The target is the DUF2188 domain-containing protein from Microlunatus elymi.

Target sequence: MPGMIFDVVPYEGRWRVLRDGRLDSEHDTQDQATLTARQRAEANAPSEVLVHTLDGEIHSISSYRDRPFPRRPHEDQDPDQDDDQSN

Starting minibinder: SSAGSMSLEELRRFLAEKIKEAARAEEDSERMVEILREAVEIVRRAGLLEEAPKIAQELVKEEDMEEAALAAMAMFNREVERERRRREARQ

Modelled complex:
Amino acid sequence: MPGMIFDVVPYEGRWRVLRDGRLDSEHDTQDQATLTARQRAEANAPSEVLVHTLDGEIHSISSYRDRPFPRRPHEDQDPDQDDDQSN
Amino acid sequence: SSAGSMSLEELRRFLAEKIKEAARAEEDSERMVEILREAVEIVRRAGLLEEAPKIAQELVKEEDMEEAALAAMAMFNREVERERRRREARQ
């Protein structure tokens, strides 16, 4: 029922991404591993990413559903520029 | 209701055994989950849910266990989190 499971776990001073329990990649930091895991999970929905801490806790859980998301139309129908931040 | 006293040394031996058992059943993921959920229940009864995940991570690193053991450790720690959330929601 759940889709693909990605775990971000610390190992030997580095961070491993496990895809359904198999080593997918290794990274120097938790942030790098988490980014990679989330990108892969998004591409393989339905999926989850669970980020483990150095103490073995689950720091965050991200879930990605199998729902196609069409691009938004009407963007070029607006003649006014909605540029709120010009800086 | 009555939690037995389990030392951290006993917990470590217990977790090492359970993670290895689960790793050997890796091709049967339902069996892996059953082994690890039973382990979580025992750890819960011992009052060591907070200590167990760190020990599980340390065991896998220190023993250079096979890839299946890393997966079992990750699954064990997910089941611990699930159990902690269940208890908080029910109480």
């Amino acid at each position: 029922m759940p889709g693909m499971i990605f775990d971000v776990v610390p190992y030997e001073g580095r961070w491993r991404v496990l895809r359904d329990g198999r080593l997918d990649s290794e990274h120097d930091t938790q942030d790098q591993a988490t980014l990679t895991a989330r990108q892969r999970a998004e591409a393989n929905a339905p999926s989850e990413v669970l980020v483990h801490t150095l103490d073995g806790e689950i720091h965050s859980i991200s879930s990605y559903r199998d729902r196609p998301f069409p691009r938004r139309p009407h963007e070029d129908q607006d003649p006014d520029q909605d540029d709120d931040q010009s800086n | 209701s009555s939690a037995g006293s389990m030392s951290l040394e006993e917990l470590r031996r217990f977790l090492a055994e359970k993670i290895k058992e689960a790793a050997r059943a890796e091709e049967d993921s339902e069996r892996m989950v059953e082994i690890l959920r039973e382990a979580v229940e025992i750890v819960r009864r011992a009052g060591l849910l907070e200590e167990a995940p760190k020990i599980a991570q340390e065991l896998v690193k220190e023993e250079d266990m096979e890839e299946a053991a890393l997966a079992a450790m990750a699954m064990f720690n997910r089941e611990v989190e699930r159990e902690r959330r269940r208890r908080e929601a029910r109480q």

All structures and binding effects described here are predicted by computer, not measured in a laboratory.

## Round 1

Do the binder substitutions Lys61 to Ser, Leu70 to Phe and Arg84 to His improve predicted binding over the starting design?

Result: No, a large regression is predicted. Originally, Lys61 in helix 3 rests against target Tyr11, while in helix 4 Leu70 packs against target Val9 and Leu18 and Arg84 grazes target Glu57. The variant has no reliable pose. Serine may be too short or phenylalanine too bulky, but their effects cannot be separated. The starting design remains the current lead.

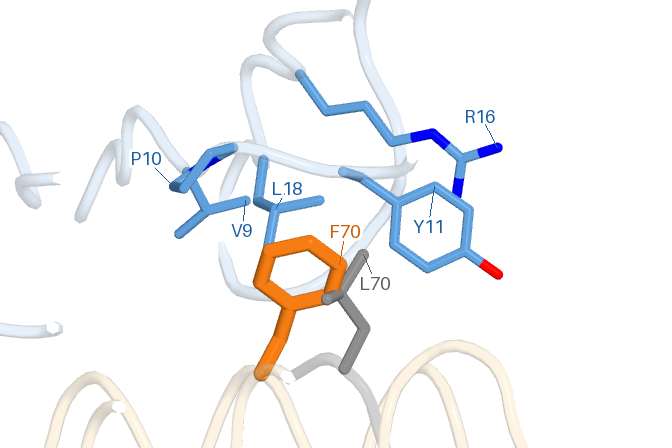
Leu70 to Phe, overlaid on the earlier pose near target Val9, Tyr11 and Leu18, with the old side chain gray, the new one orange and target residues blue. In every panel, a dashed line is a polar contact in that particular model; some don't hold up in repeat predictions, and the text doesn't count them.

## Round 2

Is the binder with Lys54 to Asn, Ala74 to Met and Arg78 to Met a weaker or stronger predicted partner?

Result: Much weaker, it appears. In the current lead, Lys54 of helix 3 makes a backbone hydrogen bond with target Asp55. On helix 4, Ala74 sits against target Asp7, and Arg78 forms a salt bridge with that aspartate while lying across target Ile5 and Leu50. No dependable complex emerges for the variant, perhaps because the methionines crowd Asp7 and remove its charged partner.

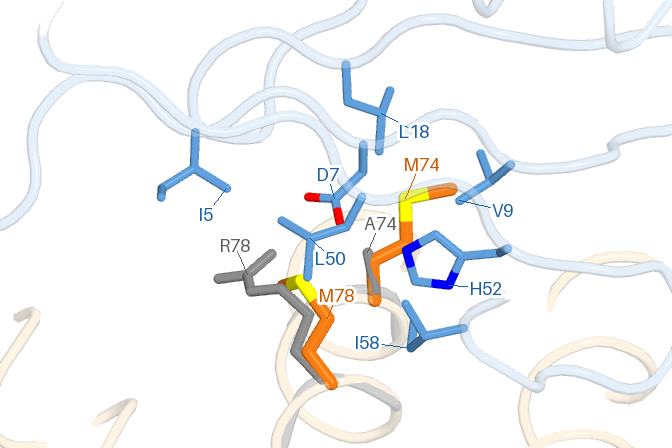
Arg78 to Met and Ala74 to Met, overlaid on the earlier pose near target Ile5, Asp7 and Leu50.

## Round 3

Is Ala23 to Gly in the binder expected to be affinity-enhancing or affinity-reducing?

Result: Expected to be enhancing. Neither residue at this helix 1 position makes steady contact with the target, yet the interface changes. Binder Ser29 gains a hydrogen bond to target Arg22, and binder Glu66 gains a hydrogen bond to target Tyr11 and a salt bridge with target Arg16. Meanwhile, binder Pro53, Lys54 and Gln57 lose contacts with target Gly56, Asp55 and Thr53, respectively. Glycine's flexibility may let the binder settle differently. This variant becomes the current lead.

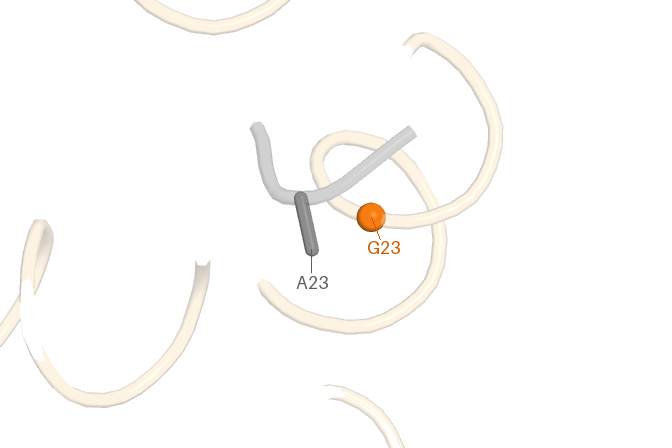
Ala23 to Gly, with the old binder overlaid on the new pose and no target residue close enough to draw.

## Round 4

Does Arg82 to Val disrupt the binder's modelled association with the target?

Result: Yes, association is predicted to suffer. Arg82 in helix 4 forms a salt bridge with target Glu48, whereas valine makes no lasting contact. Binder Arg78 picks up a salt bridge to Glu48, apparently without making up the loss. A short, nonpolar side chain seems poorly suited to reaching this carboxylate, and the substitution is dropped.

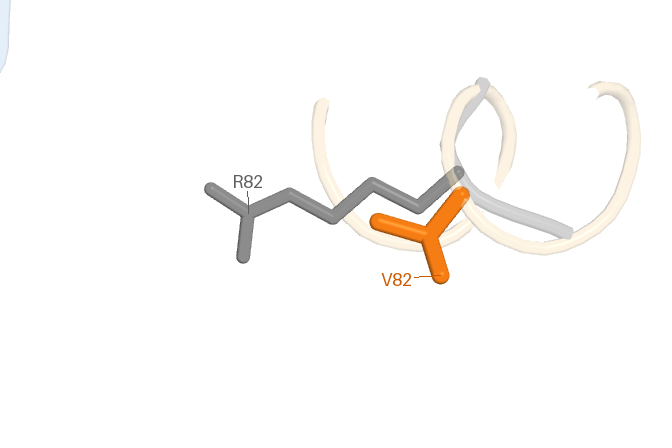
Arg82 to Val, with the old binder overlaid on the new pose and no target residue close enough to draw.

## Round 5

Do Glu66 to Leu, Ala74 to Phe and Arg78 to Met, all in the binder's helix 4, improve predicted binding?

Result: No, the prediction is a large regression. The current lead uses Glu66 to engage target Tyr11 and Arg16, and Ala74 and Arg78 to meet target Asp7. The variant cannot be placed reliably. Its nonpolar side chains cannot form the salt bridges, and phenylalanine may crowd Asp7, though no single substitution can be blamed.

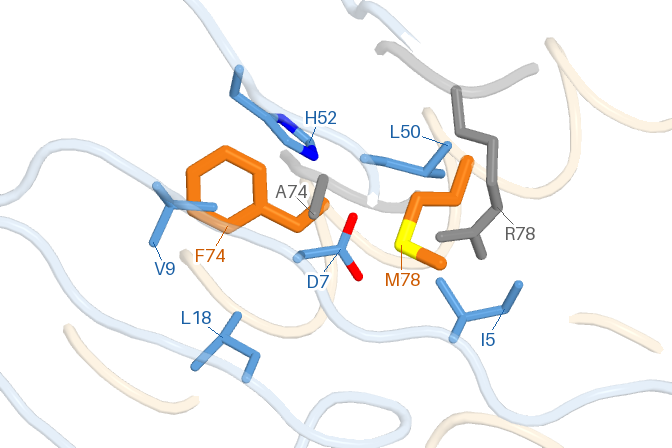
Arg78 to Met and Ala74 to Phe near target Ile5, Asp7, Val9 and Leu50.

## Round 6

Is the Ser2 to Leu binder a weaker or stronger predicted partner?

Result: Weaker, it appears. Position 2 lies in the binder's N-terminal loop, where neither serine nor leucine holds a contact with the target. The contacts do not explain the decline, and the current lead keeps Ser2.

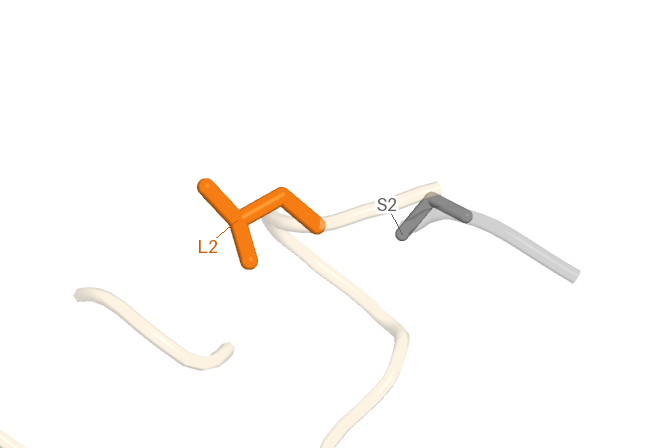
Ser2 to Leu, with the old binder overlaid on the new pose and no target residue close enough to draw.

## Round 7

Are the binder substitutions Val33 to Lys, Glu66 to Val and Asn77 to Met expected to enhance or reduce affinity?

Result: Expected to reduce it greatly. Position 33 in helix 2 loses a faint contact with target Asp20. Val66 only brushes target Tyr11, giving up the hydrogen bond there and the salt bridge with target Arg16. Met77 in helix 4 still packs against target His52 and Gly56, but lacks asparagine's hydrogen bonds to them.

The pose also shifts, and binder Ser29 and Glu67 lose their hydrogen bonds to target Arg22 and Leu23. Packing alone seems unable to replace these polar contacts.

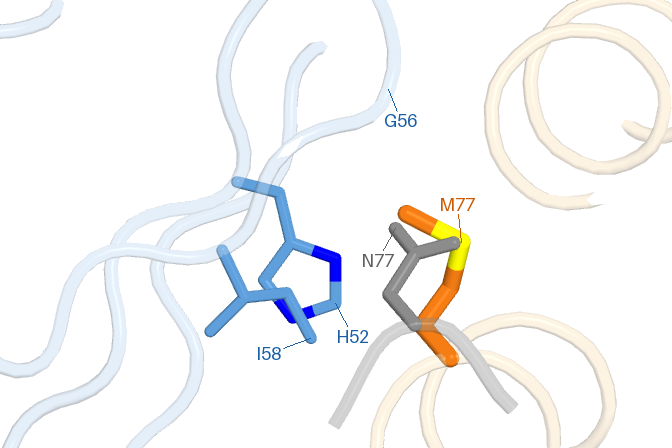
Asn77 to Met near target His52, Gly56 and Ile58.

## Round 8

Does Arg78 to Lys disrupt the binder's modelled association?

Result: Yes, severe disruption is predicted. Lysine still touches target Leu50, but loses the packing against target Ile5 and the salt bridge with target Asp7. Binder Glu66 also loses its bridge to target Arg16 and lies near the like-charged target Glu12. Positive charge alone appears insufficient at position 78, which may need arginine's longer reach and flat, hydrogen-bonding guanidinium group. The current lead keeps Arg78.

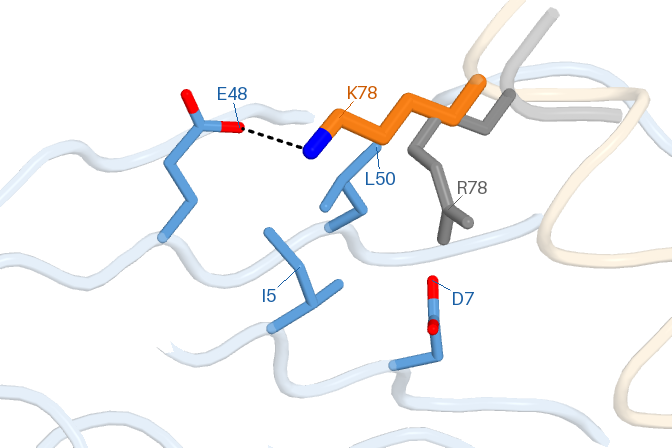
Arg78 to Lys near target Ile5, Asp7, Glu48 and Leu50.

## Round 9

Do the binder substitutions Pro53 to Ser, Ala56 to Leu and Arg82 to Tyr improve predicted binding?

Result: Yes, an improvement is predicted. In helix 3, Ser53 lightly touches target Gly56 where proline had no steady contact, and position 56 stays off the interface. Tyr82 replaces the salt bridge to target Glu48 with a hydrogen bond.

Together with round 4, this suggests that position 82 needs reach and a polar tip more than a charge. The helix 3 changes could also help by steadying the fold, so no substitution takes sole credit. All three carry forward as the current lead.

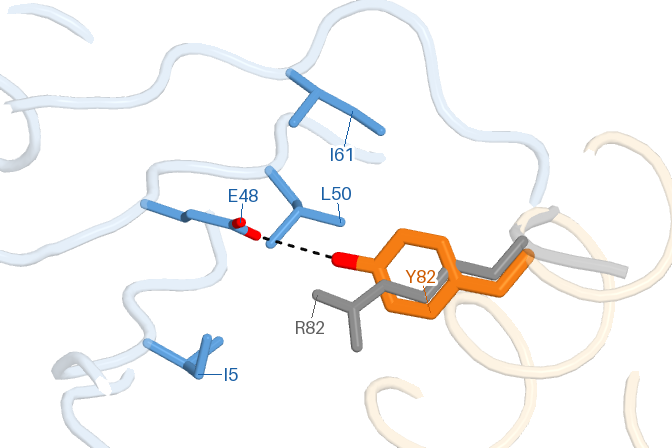
Arg82 to Tyr near target Ile5, Glu48, Leu50 and Ile61.

## Round 10

Is the binder with Gln57 to Leu, Glu67 to Tyr and Arg85 to His a weaker or stronger predicted partner?

Result: Far weaker, it appears. In the current lead, Gln57 of helix 3 only skims target Leu54, Asp55 and Gly56, and Arg85 of helix 4 grazes target Ile61. Glu67, also in helix 4, forms a salt bridge with target Arg22 and a hydrogen bond to the backbone of target Leu23. The variant yields no trustworthy pose. Losing this carboxylate is a plausible cause, though it is not tested alone.

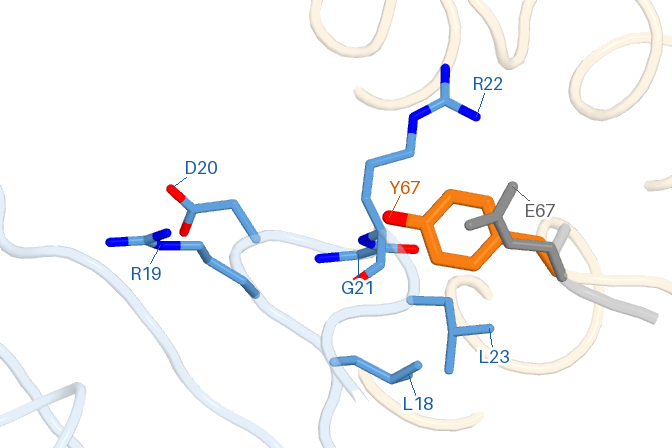
Glu67 to Tyr, overlaid on the earlier pose near target Gly21, Arg22 and Leu23.

## Round 11

Is Ala46 to Asn in the binder expected to be affinity-enhancing or affinity-reducing?

Result: Expected to be neither. This helix 2 position has no steady target contact before or after, so the added amide probably has little to influence. The current lead is unchanged.

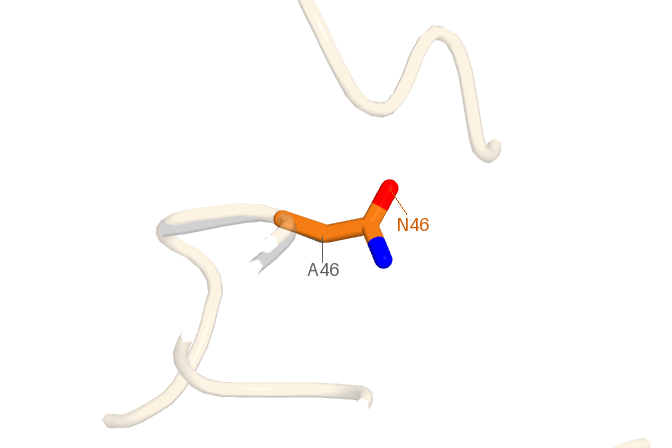
Ala46 to Asn, with no target residue close enough to draw.

## Round 12

Do Glu26 to Leu, Glu27 to Asn and Ser53 to Glu disrupt the binder's modelled association?

Result: No, association is predicted to stay about the same. In the binder's loop, Leu26 keeps the backbone hydrogen bond to target Arg22 and adds packing against it, while Asn27 brushes Arg22 just as glutamate did. Glu53 lightly touches target Glu57 as well as Gly56. The main contact survives, probably because it uses the binder's backbone. None of the substitutions is kept.

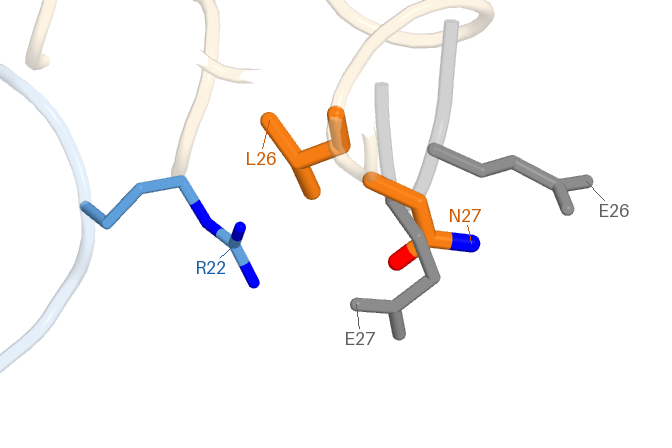
Glu26 to Leu and Glu27 to Asn near target Arg22.

## Round 13

Does Arg78 to Ile in the binder improve predicted binding?

Result: No, a large regression is predicted. Arginine both packs against target Ile5 and Leu50 and pairs with target Asp7. Isoleucine is hydrophobic, but it is short, branched and uncharged, and the variant has no reliable pose. As in round 8, the site seems to need arginine's particular combination of shape and charge.

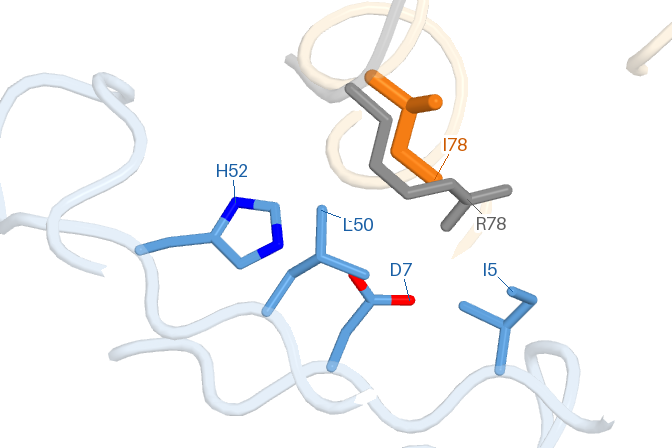
Arg78 to Ile, overlaid on the earlier pose near target Ile5, Asp7, Leu50 and His52.

## Round 14

With Ser2 to Leu made in the current lead, is the binder a weaker or stronger predicted partner?

Result: Apparently neither. Again, neither residue makes steady contact with the target. The same substitution fared worse in the earlier design of round 6, a difference the contacts do not explain. Ser2 stays.

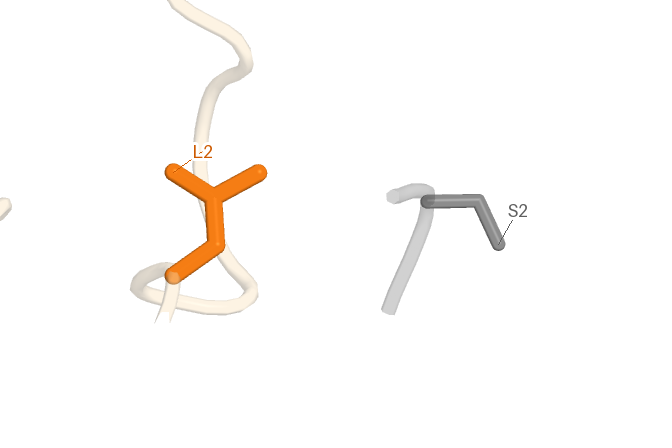
Ser2 to Leu, with the old binder overlaid on the new pose and no target residue close enough to draw.

## Round 15

Is Glu26 to Ser in the binder expected to be affinity-enhancing or affinity-reducing?

Result: Expected to be neither. Serine preserves the backbone hydrogen bond to target Arg22, although binder Met32 stops packing against target Gly21. With round 12, this suggests that the negative charge at position 26 is dispensable. The current lead stands.

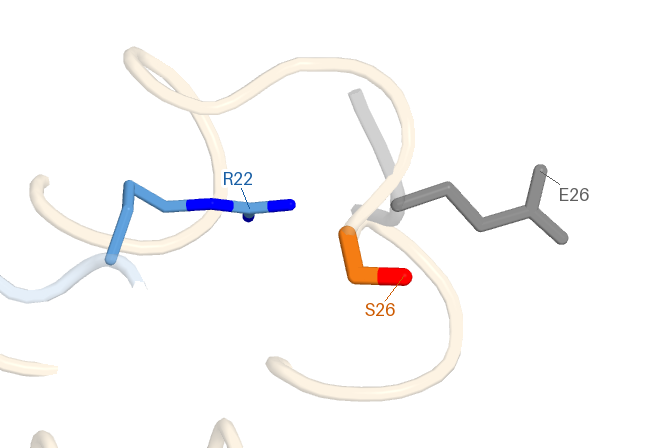
Glu26 to Ser near target Arg22.

## Round 16

Do Ser29 to Tyr, Glu67 to Ser and Ala74 to Asn disrupt the binder's modelled association?

Result: Yes, the predicted disruption is severe. In the current lead, Ser29 of helix 2 and Glu67 both hold target Arg22, and Ala74 fits against target Asp7. No credible pose is found for the variant. It may lose its grip on Arg22, crowd Asp7, or both.

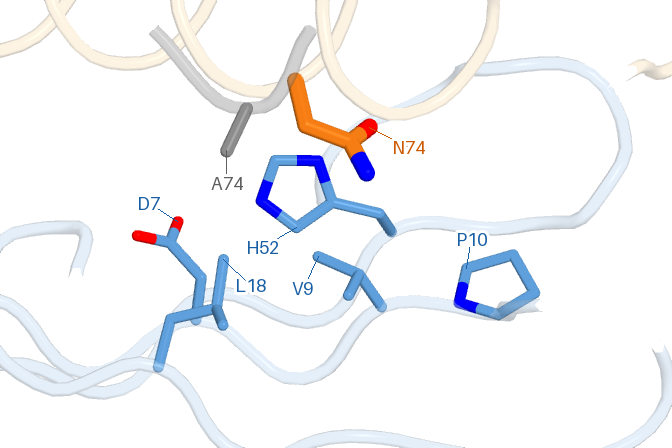
Ala74 to Asn, overlaid on the earlier pose near target Asp7, Val9, Leu18 and His52.

## Round 17

Do the binder substitutions Glu26 to Asp, Ser53 to Pro and Glu67 to Lys improve predicted binding?

Result: No, a large regression is predicted. Asp26 loses the backbone hydrogen bond to target Arg22, and Pro53 loses a light contact with target Gly56. Lys67 merely grazes target Gly21, giving up the bonds to target Arg22 and Leu23. Binder Glu81 also comes near the like-charged target Glu57.

Earlier leads contained Pro53, and position 26 has tolerated other changes, so the charge reversal beside Arg22 is the likeliest cause, though it is not isolated.

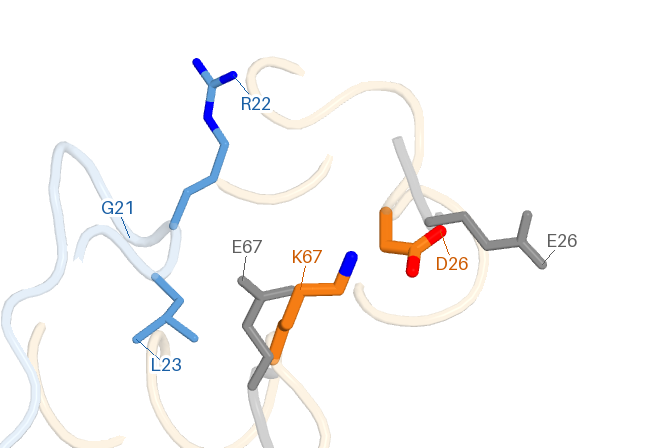
Glu67 to Lys and Glu26 to Asp near target Gly21, Arg22 and Leu23.

## Round 18

Is the binder with Glu26 to Val, Glu66 to Ser and Asn77 to Ser a weaker or stronger predicted partner?

Result: Much weaker, it appears. Val26 only brushes target Arg22, without the backbone hydrogen bond, and Ser66 loses glutamate's packing against target Tyr11. Ser77 keeps the hydrogen bond to the backbone of target Gly56, but loses the bond to target His52 and the packing against both. Binder Leu70 also trades target Tyr11 for Leu18. The serines may be too short to span these gaps, although the losses cannot be weighed separately.

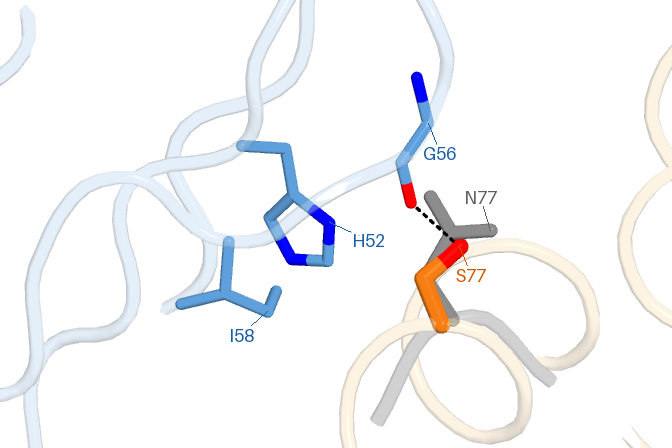
Asn77 to Ser near target His52, Gly56 and Ile58.

## Round 19

Is Leu70 to Ile in the binder expected to be affinity-enhancing or affinity-reducing?

Result: Expected to be strongly reducing. Leu70 packs against target Tyr11 in the current lead, whereas isoleucine meets target Leu18 instead. Binder Glu66 also loses Tyr11, binder Met32 loses target Gly21, and binder Asp64 approaches the like-charged target Glu12. The two side chains are isomers, so shape is the likely issue: branching nearer the backbone may change how helix 4 sits. The substitution is dropped.

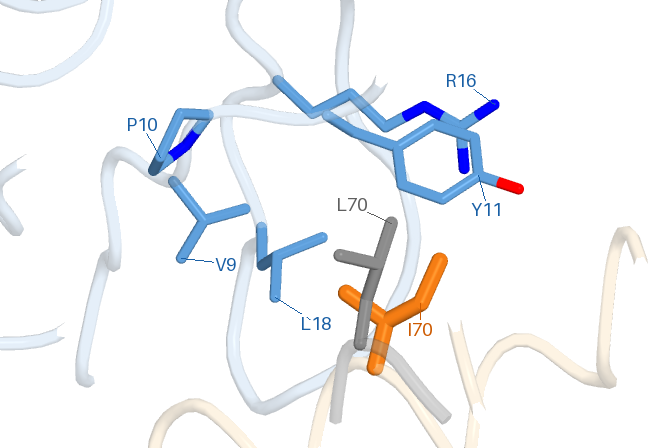
Leu70 to Ile near target Val9, Tyr11, Arg16 and Leu18.

## The final design

The best design overall is the one from round 9, carrying Ala23 to Gly, Pro53 to Ser, Ala56 to Leu and Arg82 to Tyr. It is predicted to bind far better than the starting design, with a confidently modelled interface.

Final sequence: SSAGSMSLEELRRFLAEKIKEAGRAEEDSERMVEILREAVEIVRRAGLLEEASKILQELVKEEDMEEAALAAMAMFNREVEYERRRREARQ

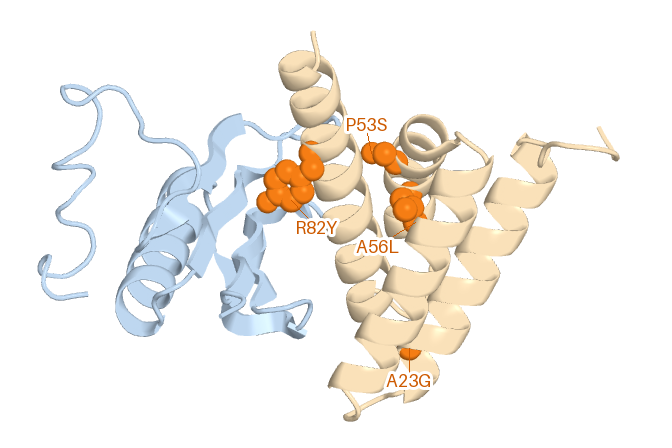
The final complex, with the target pale blue, the binder pale orange and side chains that differ from the start shown as orange spheres.

## What this target wants

The predictions favor a binder whose helix 4 lies across the target's strands. The clearest preferences come from single substitutions: arginine at binder position 78, pairing with target Asp7 and covering Ile5 and Leu50, and leucine at 70, against target Tyr11. Position 82 appears to need a long side chain with a polar tip, such as tyrosine or arginine, for target Glu48.

Combined substitutions suggest, less firmly, keeping binder Glu67 and Ser29 for target Arg22, Asn77 for target His52 and Gly56, Glu66 beside target Tyr11, and a small Ala74 against target Asp7. Binder Met32, Val60, Ala71, Met73 and Glu81 add packing but are untested. Position 26 contributes through its backbone and accepts leucine or serine, while Gly23 seems to help indirectly.

The predictions argue against lysine or isoleucine at binder position 78, isoleucine at 70 and valine at 82, and more tentatively against bulk at 74 or a positive charge at 67. At the central contacts, matching charge or hydrophobicity appears insufficient unless the shape also fits.